Side-chain edits at a nanobody interface with a helix-turn-helix regulator

The target was a helix-turn-helix transcriptional regulator from Rombosutia, or possibly one domain of it.

Target sequence: MNKTLEKETIGSRIKKTRIKQNITIRELCKLTEIEEVLLSTYESELMEPNVREIAKISIALNVTSDYILGRIDEETNYLRILNRYKGCSVK

Starting nanobody, numbered sequentially along the chain: EVQLVESGGGQVETGGSLRLSCQASGSLEGIKTDAWFRQRPGKEREFVATISEKNGLKTYGSSVKGRFTISRDNAKSTVYLQMNSLKPEDTAVYYCYAREGGKTSWGQGTQVTVSS

The predicted pose of the binder on its target:
């Protein structure tokens, strides 16, 4: 019965997560090295971030890429665990 | 490395049309995003239009939707912005934007001036 989770998008999840963590667009720009105008454009759903940008944003916001992509609804900081295994699936 | 060169800017009366071009040089195989942004006098740079590298879907800013059309000619390595029904508030420096791998590239900008 989660009426507030309907129709969440990549952009809305980025914005929601950023605001919950009290991070400004400017701070997210510094953490991700993605320009402010592009981050604003992504949060407004006018352009989609690419895979590299989603990864950078997920790391900066301490959430999984699966959450940002809408594959799961649970916010989690599994990102630190994924960073230990990055680059190789056999790990 | 991709270098972006805009052209087609100029002065036009209200209601007129202009076609902007953005030609990419260097290797073209890595360019996946083509977009236009603009900076109006005293304002921050803002989104105008993009054409999706995945499926060709075109997206426009609300103030230009229905009046501007973005297109891409891969054979000429050129992205176009057709601007119709121009208004004084469209006066700005227009910049093309592309991504190549993890890097971004901006053009130098072309001035569009729409007179009353």
């Amino acid at each position: 019965m989660n009426k507030t989770l309907e129709k969440e998008t990549i952009g809305s999840r980025i914005k929601k997560t950023r605001i919950k963590q009290n991070i400004t667009i400017r701070e997210l720009c510094k953490l991700t090295e993605i320009e402010e105008v592009l981050l604003s454009t992504y949060e407004s759903e006018l352009m989609e971030p690419n895979v590299r940008e989603i990864a950078k944003i997920s790391i900066a916001l301490n959430v999984t890429s699966d959450y940002i992509l809408g594959r799961i609804d649970e916010e989690t900081n599994y990102l630190r665990i994924l960073n230990r295994y990055k680059g190789c699936s056999v790990k | 490395e991709v270098q972006l060169v805009e052209s087609g800017g100029g002065q036009v009366e209200t209601g007129g049309s202009l076609r902007l071009s953005c030609q990419a040089s260097g290797s073209l195989e890595g360019i996946k995003t083509d977009a236009w942004f603009r900076q109006r006098p005293g304002k921050e740079r803002e989104f105008v239009a993009t054409i999706s590298e995945k499926n060709g879907l075109k997206t426009y800013g609300s103030s230009v939707k229905g009046r501007f059309t973005i297109s891409r000619d891969n054979a000429k390595s050129t992205v176009y912005l057709q601007m119709n029904s121009l208004k004084p508030e469209d006066t700005a420096v227009y910049y093309c934007y592309a991504r190549e791998g993890g890097k971004t590239s901006w053009g130098q900008g072309t001035q569009v001036t729409v007179s009353s």

All structures were computed rather than measured, and each effect on binding was judged from a prediction model's assessment of the interface.

1. S52K+G102F was more likely to bind than the starting design, by the model, and became the baseline. In the binder's CDR3, Gly102 had only grazed target Arg52, whereas Phe102 packed against both Val51 and Arg52. In CDR2, Ser52 had made no steady contact, and Lys52 just reached target Glu48. The added nonpolar contact seemed the likelier source of the gain, although the edits were not separated.

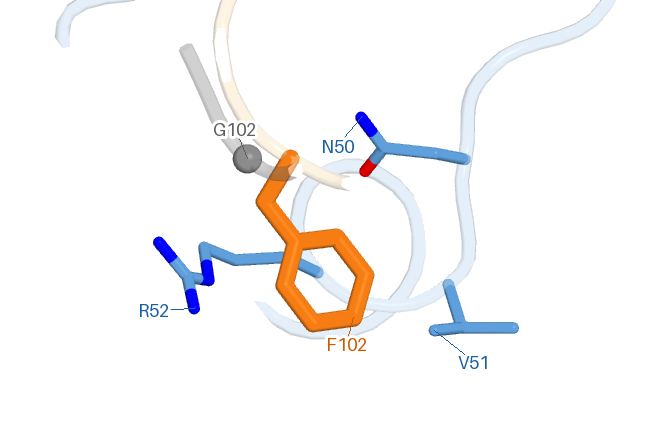
G102F beside target Asn50, Val51 and Arg52, with the old binder laid onto the new pose, the old side chain gray, the new one orange and target residues blue. Only one of the repeated predictions is pictured each time, with dashes for its possible hydrogen bonds; the description keeps to bonds found in a majority of the models.

2. A35L+F102V was strongly disfavored by the calculation and was dropped. In CDR1, Leu35 pressed against target Met47, which Ala35 had only brushed, but the binder's framework residues Phe37 and Phe47 lost that methionine, and Phe47 also lost target Thr41. Val102 merely skimmed target Asn50 and Val51. Crowding around Met47 and removal of the Phe102 ring could both have contributed.

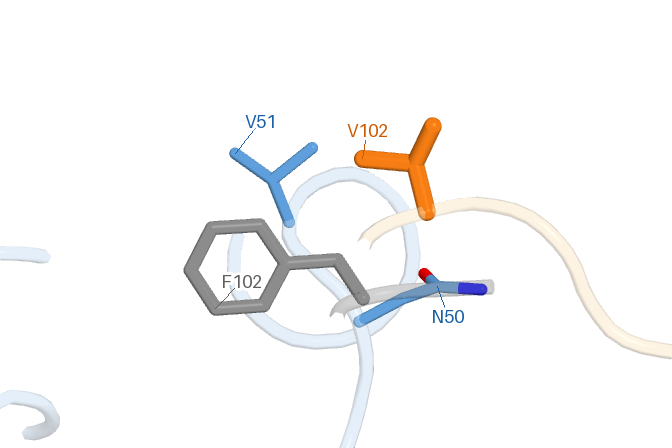
F102V with target Asn50 and Val51, the old binder superimposed on the new pose.

3. E29D+K54V had an essentially neutral predicted effect, and the baseline stood. Neither position 29 in CDR1 nor position 54 in CDR2 touched the target steadily before or after, which probably explained the tolerance of a shorter acid and a lost positive charge.

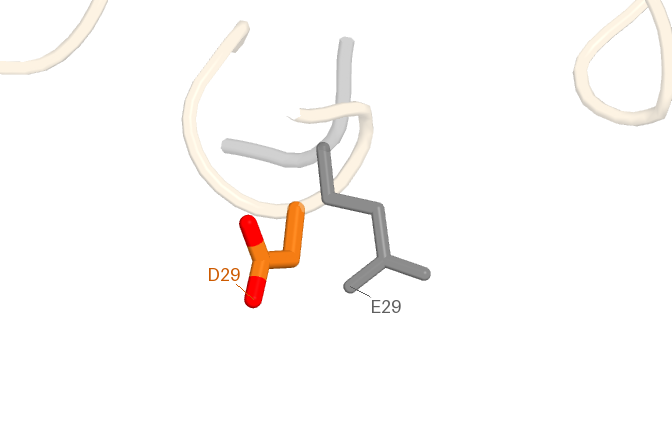
E29D, with no target residue near enough to be drawn.

4. T59W+Y97V was less likely to bind, by the model, and was not kept. Tyr97 in CDR3 had rested on target Leu38 and Met47, while the short Val97 held neither. In CDR2, the bulky Trp59 made weaker contact with target Leu46 than Thr59 had. New packing by binder Ala35 and Phe37 apparently did not make up for the poorer coverage of these hydrophobic residues.

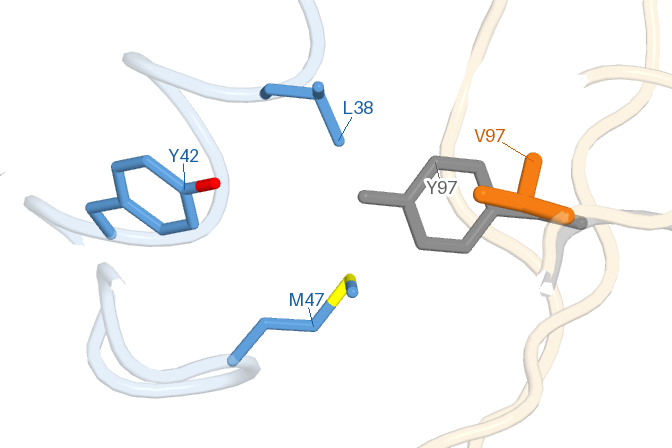
Y97V with target Leu38, Tyr42 and Met47.

5. T33D left the prediction about where it was and was not adopted. In CDR1, Asp33 packed against target Met47, which Thr33 had only grazed, and binder Ala35 also closed on it. Extra contact with the methionine was thus not sufficient for a predicted gain.

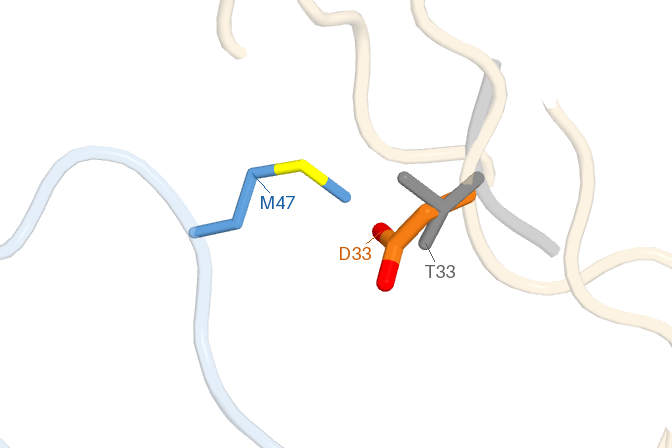
T33D beside target Met47.

6. For R99I the predicted effect was negative, so arginine stayed. Arg99 in CDR3 had hydrogen-bonded to target Tyr42 and the Glu48 backbone and formed a salt bridge with Glu53. The isoleucine side chain could do none of this and lay loosely near target Met47, Glu48 and Asn50. Packing elsewhere was both gained and lost, but the simplest inference was that this site needed a hydrogen-bond donor.

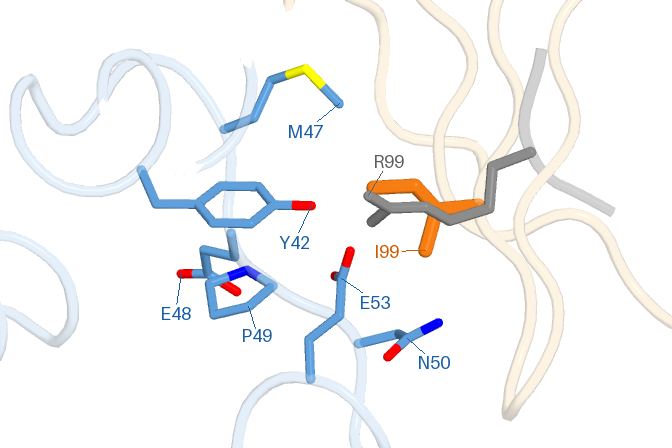
R99I among target Tyr42, Met47, Glu48, Pro49, Asn50 and Glu53.

7. T50N was neither favored nor disfavored by the calculation, and the baseline was unchanged. The new asparagine in CDR2 lay against target Met47 as Thr50 had, suggesting that another small, neutral, polar residue could serve. Binder Ala35 gained packing with Met47, and binder Phe37 with target Leu38 and Thr41, without evident benefit.

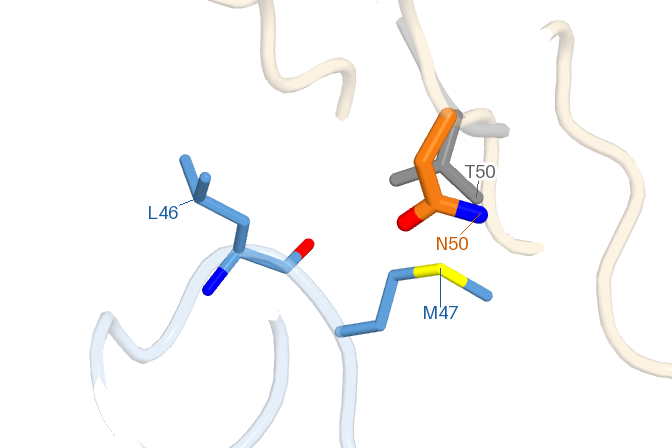
T50N with target Leu46 and Met47.

8. T59D+Y97L was about as likely to bind as the baseline, by the model, and was set aside. Asp59 preserved the contact with target Leu46. Leu97 touched target Leu38 and Met47 more lightly than tyrosine had, and binder Arg99 lost its bond to the target Glu48 backbone. Leucine may have retained just enough hydrophobic reach where valine had not, although the accompanying edits differed.

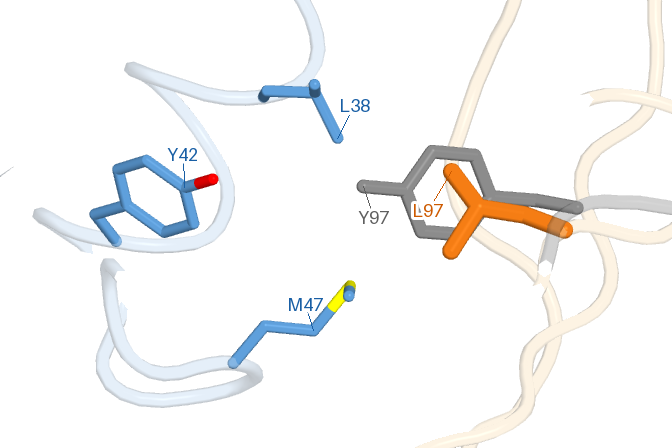
Y97L with target Leu38, Tyr42 and Met47.

9. A35F+G101V had a large negative predicted effect and was discarded. Like leucine before it, Phe35 packed against target Met47 while binder Phe37 and Phe47 lost their hold on it, and Phe47 again left target Thr41. In CDR3, Val101 gave up glycine's faint contact with target Asn50. The recurring pattern suggested that bulk at position 35 displaced the framework rings, though neither variant isolated it.

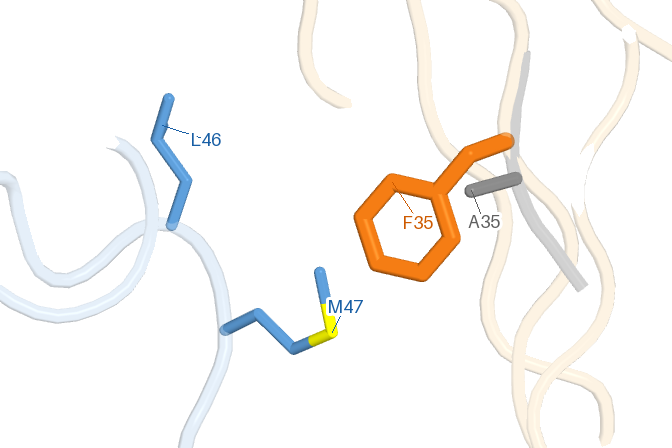
A35F beside target Leu46 and Met47.

10. G101N was disfavored by the calculation, and glycine was retained. A light touch on target Asn50 became a backbone hydrogen bond, and binder Glu100 also bonded to that residue. In the framework, Phe37 gained target Leu38 while Trp106 lost target Val37. These mixed changes did not clearly explain the result.

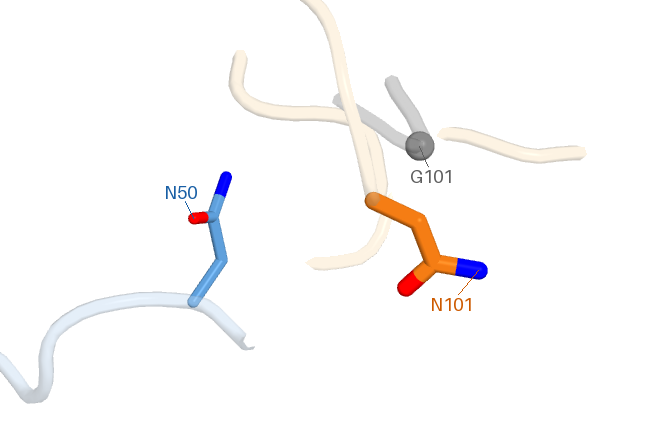
G101N next to target Asn50.

11. The model rated T50I+F102Y less likely to bind, and neither edit was carried forward. Ile50 still met target Met47, but binder Phe47 no longer did. Tyr102 kept the packing with target Arg52 and lost that with Val51. Either a larger residue beside the methionine or a hydroxyl added to the ring could have been responsible.

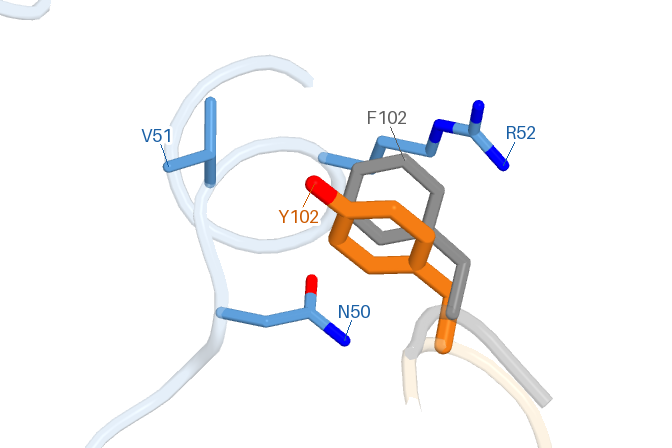
F102Y with target Asn50, Val51 and Arg52.

12. For R99Q the predicted effect was positive, and this variant became the baseline. Gln99 kept the hydrogen bonds to target Tyr42 and the Glu48 backbone, replaced the Glu53 salt bridge with a hydrogen bond, and packed against Asn50. Backbone hydrogen bonds also formed from binder Glu100 to target Asn50 and from binder Gly101 to target Val51, and binder Phe37 gained target Leu38. The shorter amide plausibly satisfied the same polar partners while letting CDR3 settle closer.

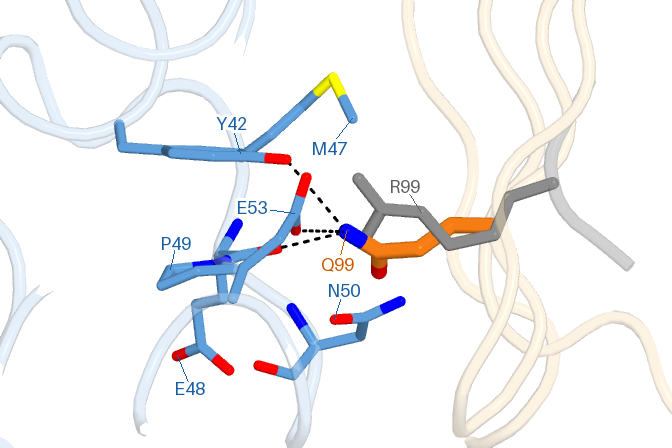
R99Q among target Tyr42, Met47, Glu48, Pro49, Asn50 and Glu53.

13. T50V+T59Y was disfavored by the calculation relative to the new baseline and was dropped. Val50 and Tyr59 maintained the threonines' packing with target Met47 and Leu46, respectively. However, binder Phe47 lost Met47, binder Glu100 lost its bond to target Asn50, and binder Lys52 lost the salt bridge it had by then formed with target Glu48. The echo of T50I suggested that a branched hydrocarbon at position 50 disturbed Phe47.

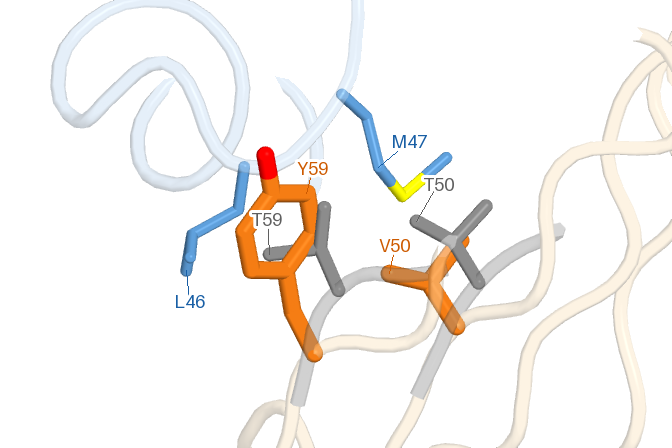
T50V+T59Y with target Leu46 and Met47.

14. K103S made no appreciable difference to the prediction and was not kept. In CDR3, Ser103 formed a backbone hydrogen bond with target Asn50, which Lys103 had only brushed. Framework Arg45 gained packing with target Val37, while the salt bridge from binder Lys52 to target Glu48 disappeared. These changes either offset one another or perhaps mattered little.

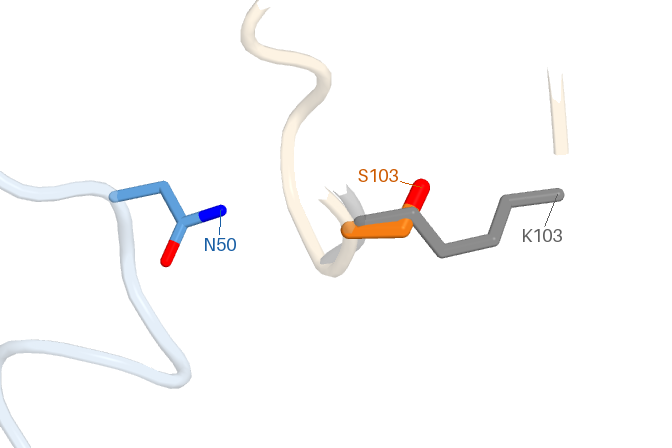
K103S next to target Asn50.

15. E100I+K103S was also neutral by the calculation, leaving the baseline in place. Ile100 lacked the backbone bond that Glu100 had made to target Asn50, and binder Gly101 lost its bond to target Val51. Ser103, like the lysine, only skimmed Asn50. The contacts did not reveal why these losses were tolerated.

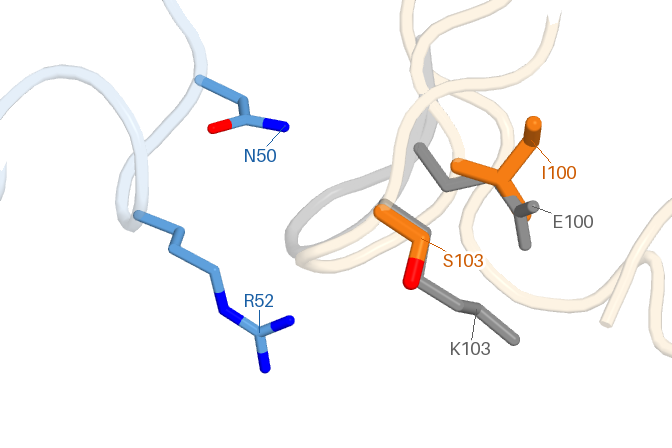
E100I+K103S with target Asn50 and Arg52.

16. With K103T, predicted binding stayed about the same, and lysine remained. Thr103 turned a marginal contact with target Asn50 into a backbone hydrogen bond. Together with the serine variants, this implied that the side chain at position 103 had little influence.

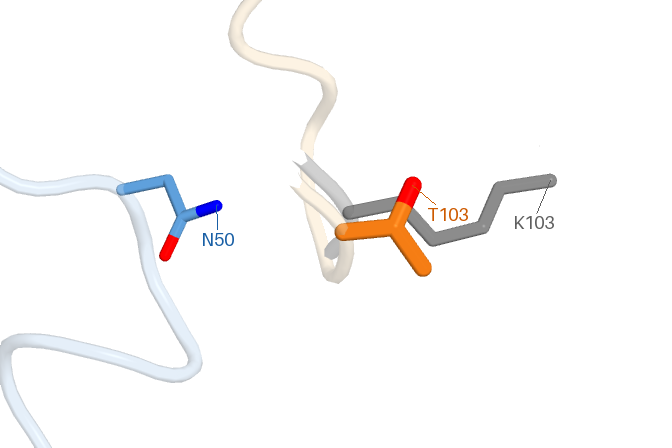
K103T next to target Asn50.

17. E100Q was less likely to bind, by the model, and was rejected. Gln100 lost the backbone bond to target Asn50, and the bond between binder Gly101 and target Val51 went with it. Because E100I+K103S had shed the same bonds and the same acidic group without penalty, those losses alone did not account for the outcome.

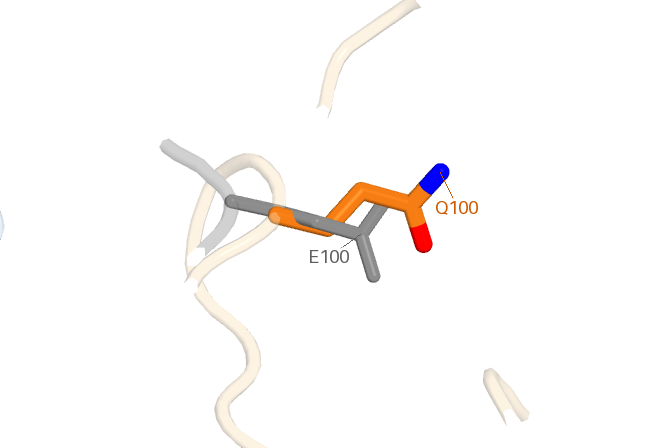
E100Q, with no target residue within drawing distance.

18. Y97F+G101P was favored by the calculation and became the baseline. Phe97 covered target Leu38 and Met47 as tyrosine had, so that packing did not require the hydroxyl. Pro101 kept the main-chain hydrogen bond with target Val51 and added one with Arg52. Proline, which accepts such bonds through its carbonyl, may have fixed the loop in a suitable shape as valine and asparagine could not, but its contribution was not separated from that of Y97F.

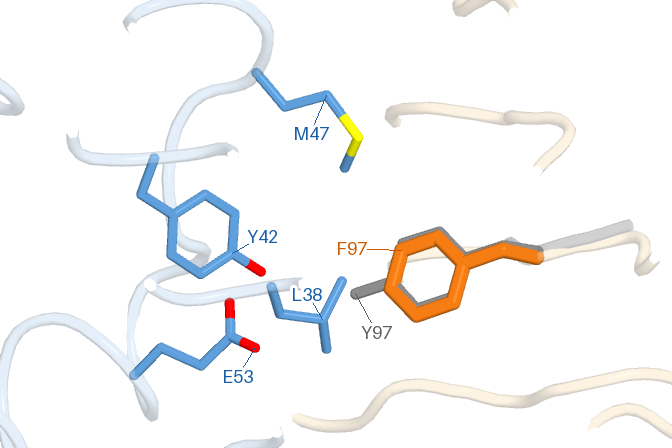
Y97F with target Leu38, Tyr42, Met47 and Glu53.

19. The predicted effect of T50D+Q99R was strongly negative, and the baseline was retained. Asp50 only grazed target Leu46 and Met47, losing threonine's packing with the latter. Arg99 bonded to target Tyr42 and restored the Glu53 salt bridge but lacked the bond to the Glu48 backbone, while binder Pro101 gained a bond to target Asn50. Undoing R99Q probably cost something, and a charge beside hydrophobic residues may have added to the penalty.

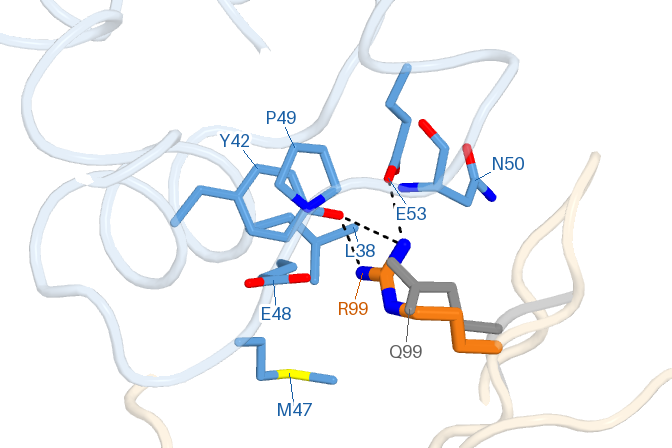
Q99R among target Leu38, Tyr42, Met47, Glu48, Asn50 and Glu53.

The best design overall was variant 18, carrying S52K+Y97F+R99Q+G101P+G102F. By the model it was far more likely to bind than the starting nanobody, and its interface was predicted with confidence.

Final sequence: EVQLVESGGGQVETGGSLRLSCQASGSLEGIKTDAWFRQRPGKEREFVATIKEKNGLKTYGSSVKGRFTISRDNAKSTVYLQMNSLKPEDTAVYYCFAQEPFKTSWGQGTQVTVSS

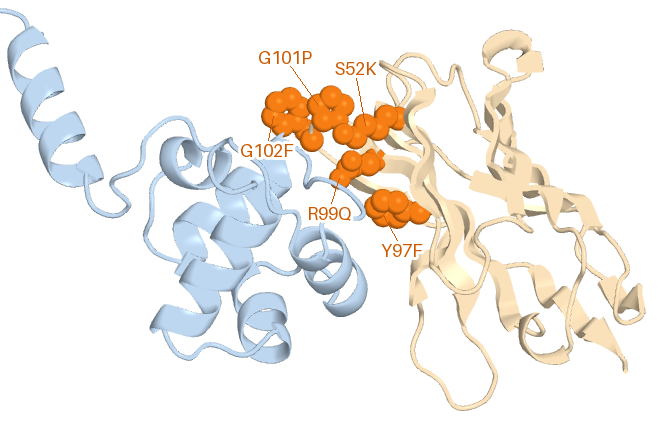
The final complex, with the target pale blue, the binder pale orange and side chains that differ from the start as orange spheres.

The predictions favored a binder that covered the target's Val37, Leu38, Leu46 and Met47 with aromatic side chains, supplied by Phe37, Phe47, Phe97 and Trp106, the last also hydrogen-bonding to target Glu35. Around these rings they favored small residues: alanine at binder position 35, neutral polar threonine or asparagine at 50, and a compact side chain at 59. At the target's polar site of Tyr42, Glu48 and Glu53, they preferred glutamine at binder position 99 to arginine, and arginine to isoleucine. Along target Asn50 to Arg52, the favored CDR3 offered backbone hydrogen bonds from Glu100 and Pro101, followed by the Phe102 ring against Val51. Binder Lys52 added a salt bridge to target Glu48 of uncertain value, and positions 29, 33, 54 and 103 tolerated the edits tried.

The calculation argued against R99I, E100Q and G101N individually. On the weaker evidence of paired edits, it also disfavored bulk at binder position 35, a branched hydrocarbon or an acid at 50, a large aromatic at 59, valine at 97 or 101, and valine or tyrosine at 102. Most consistently, every variant that took binder Phe47 off target Met47 was predicted to be less likely to bind.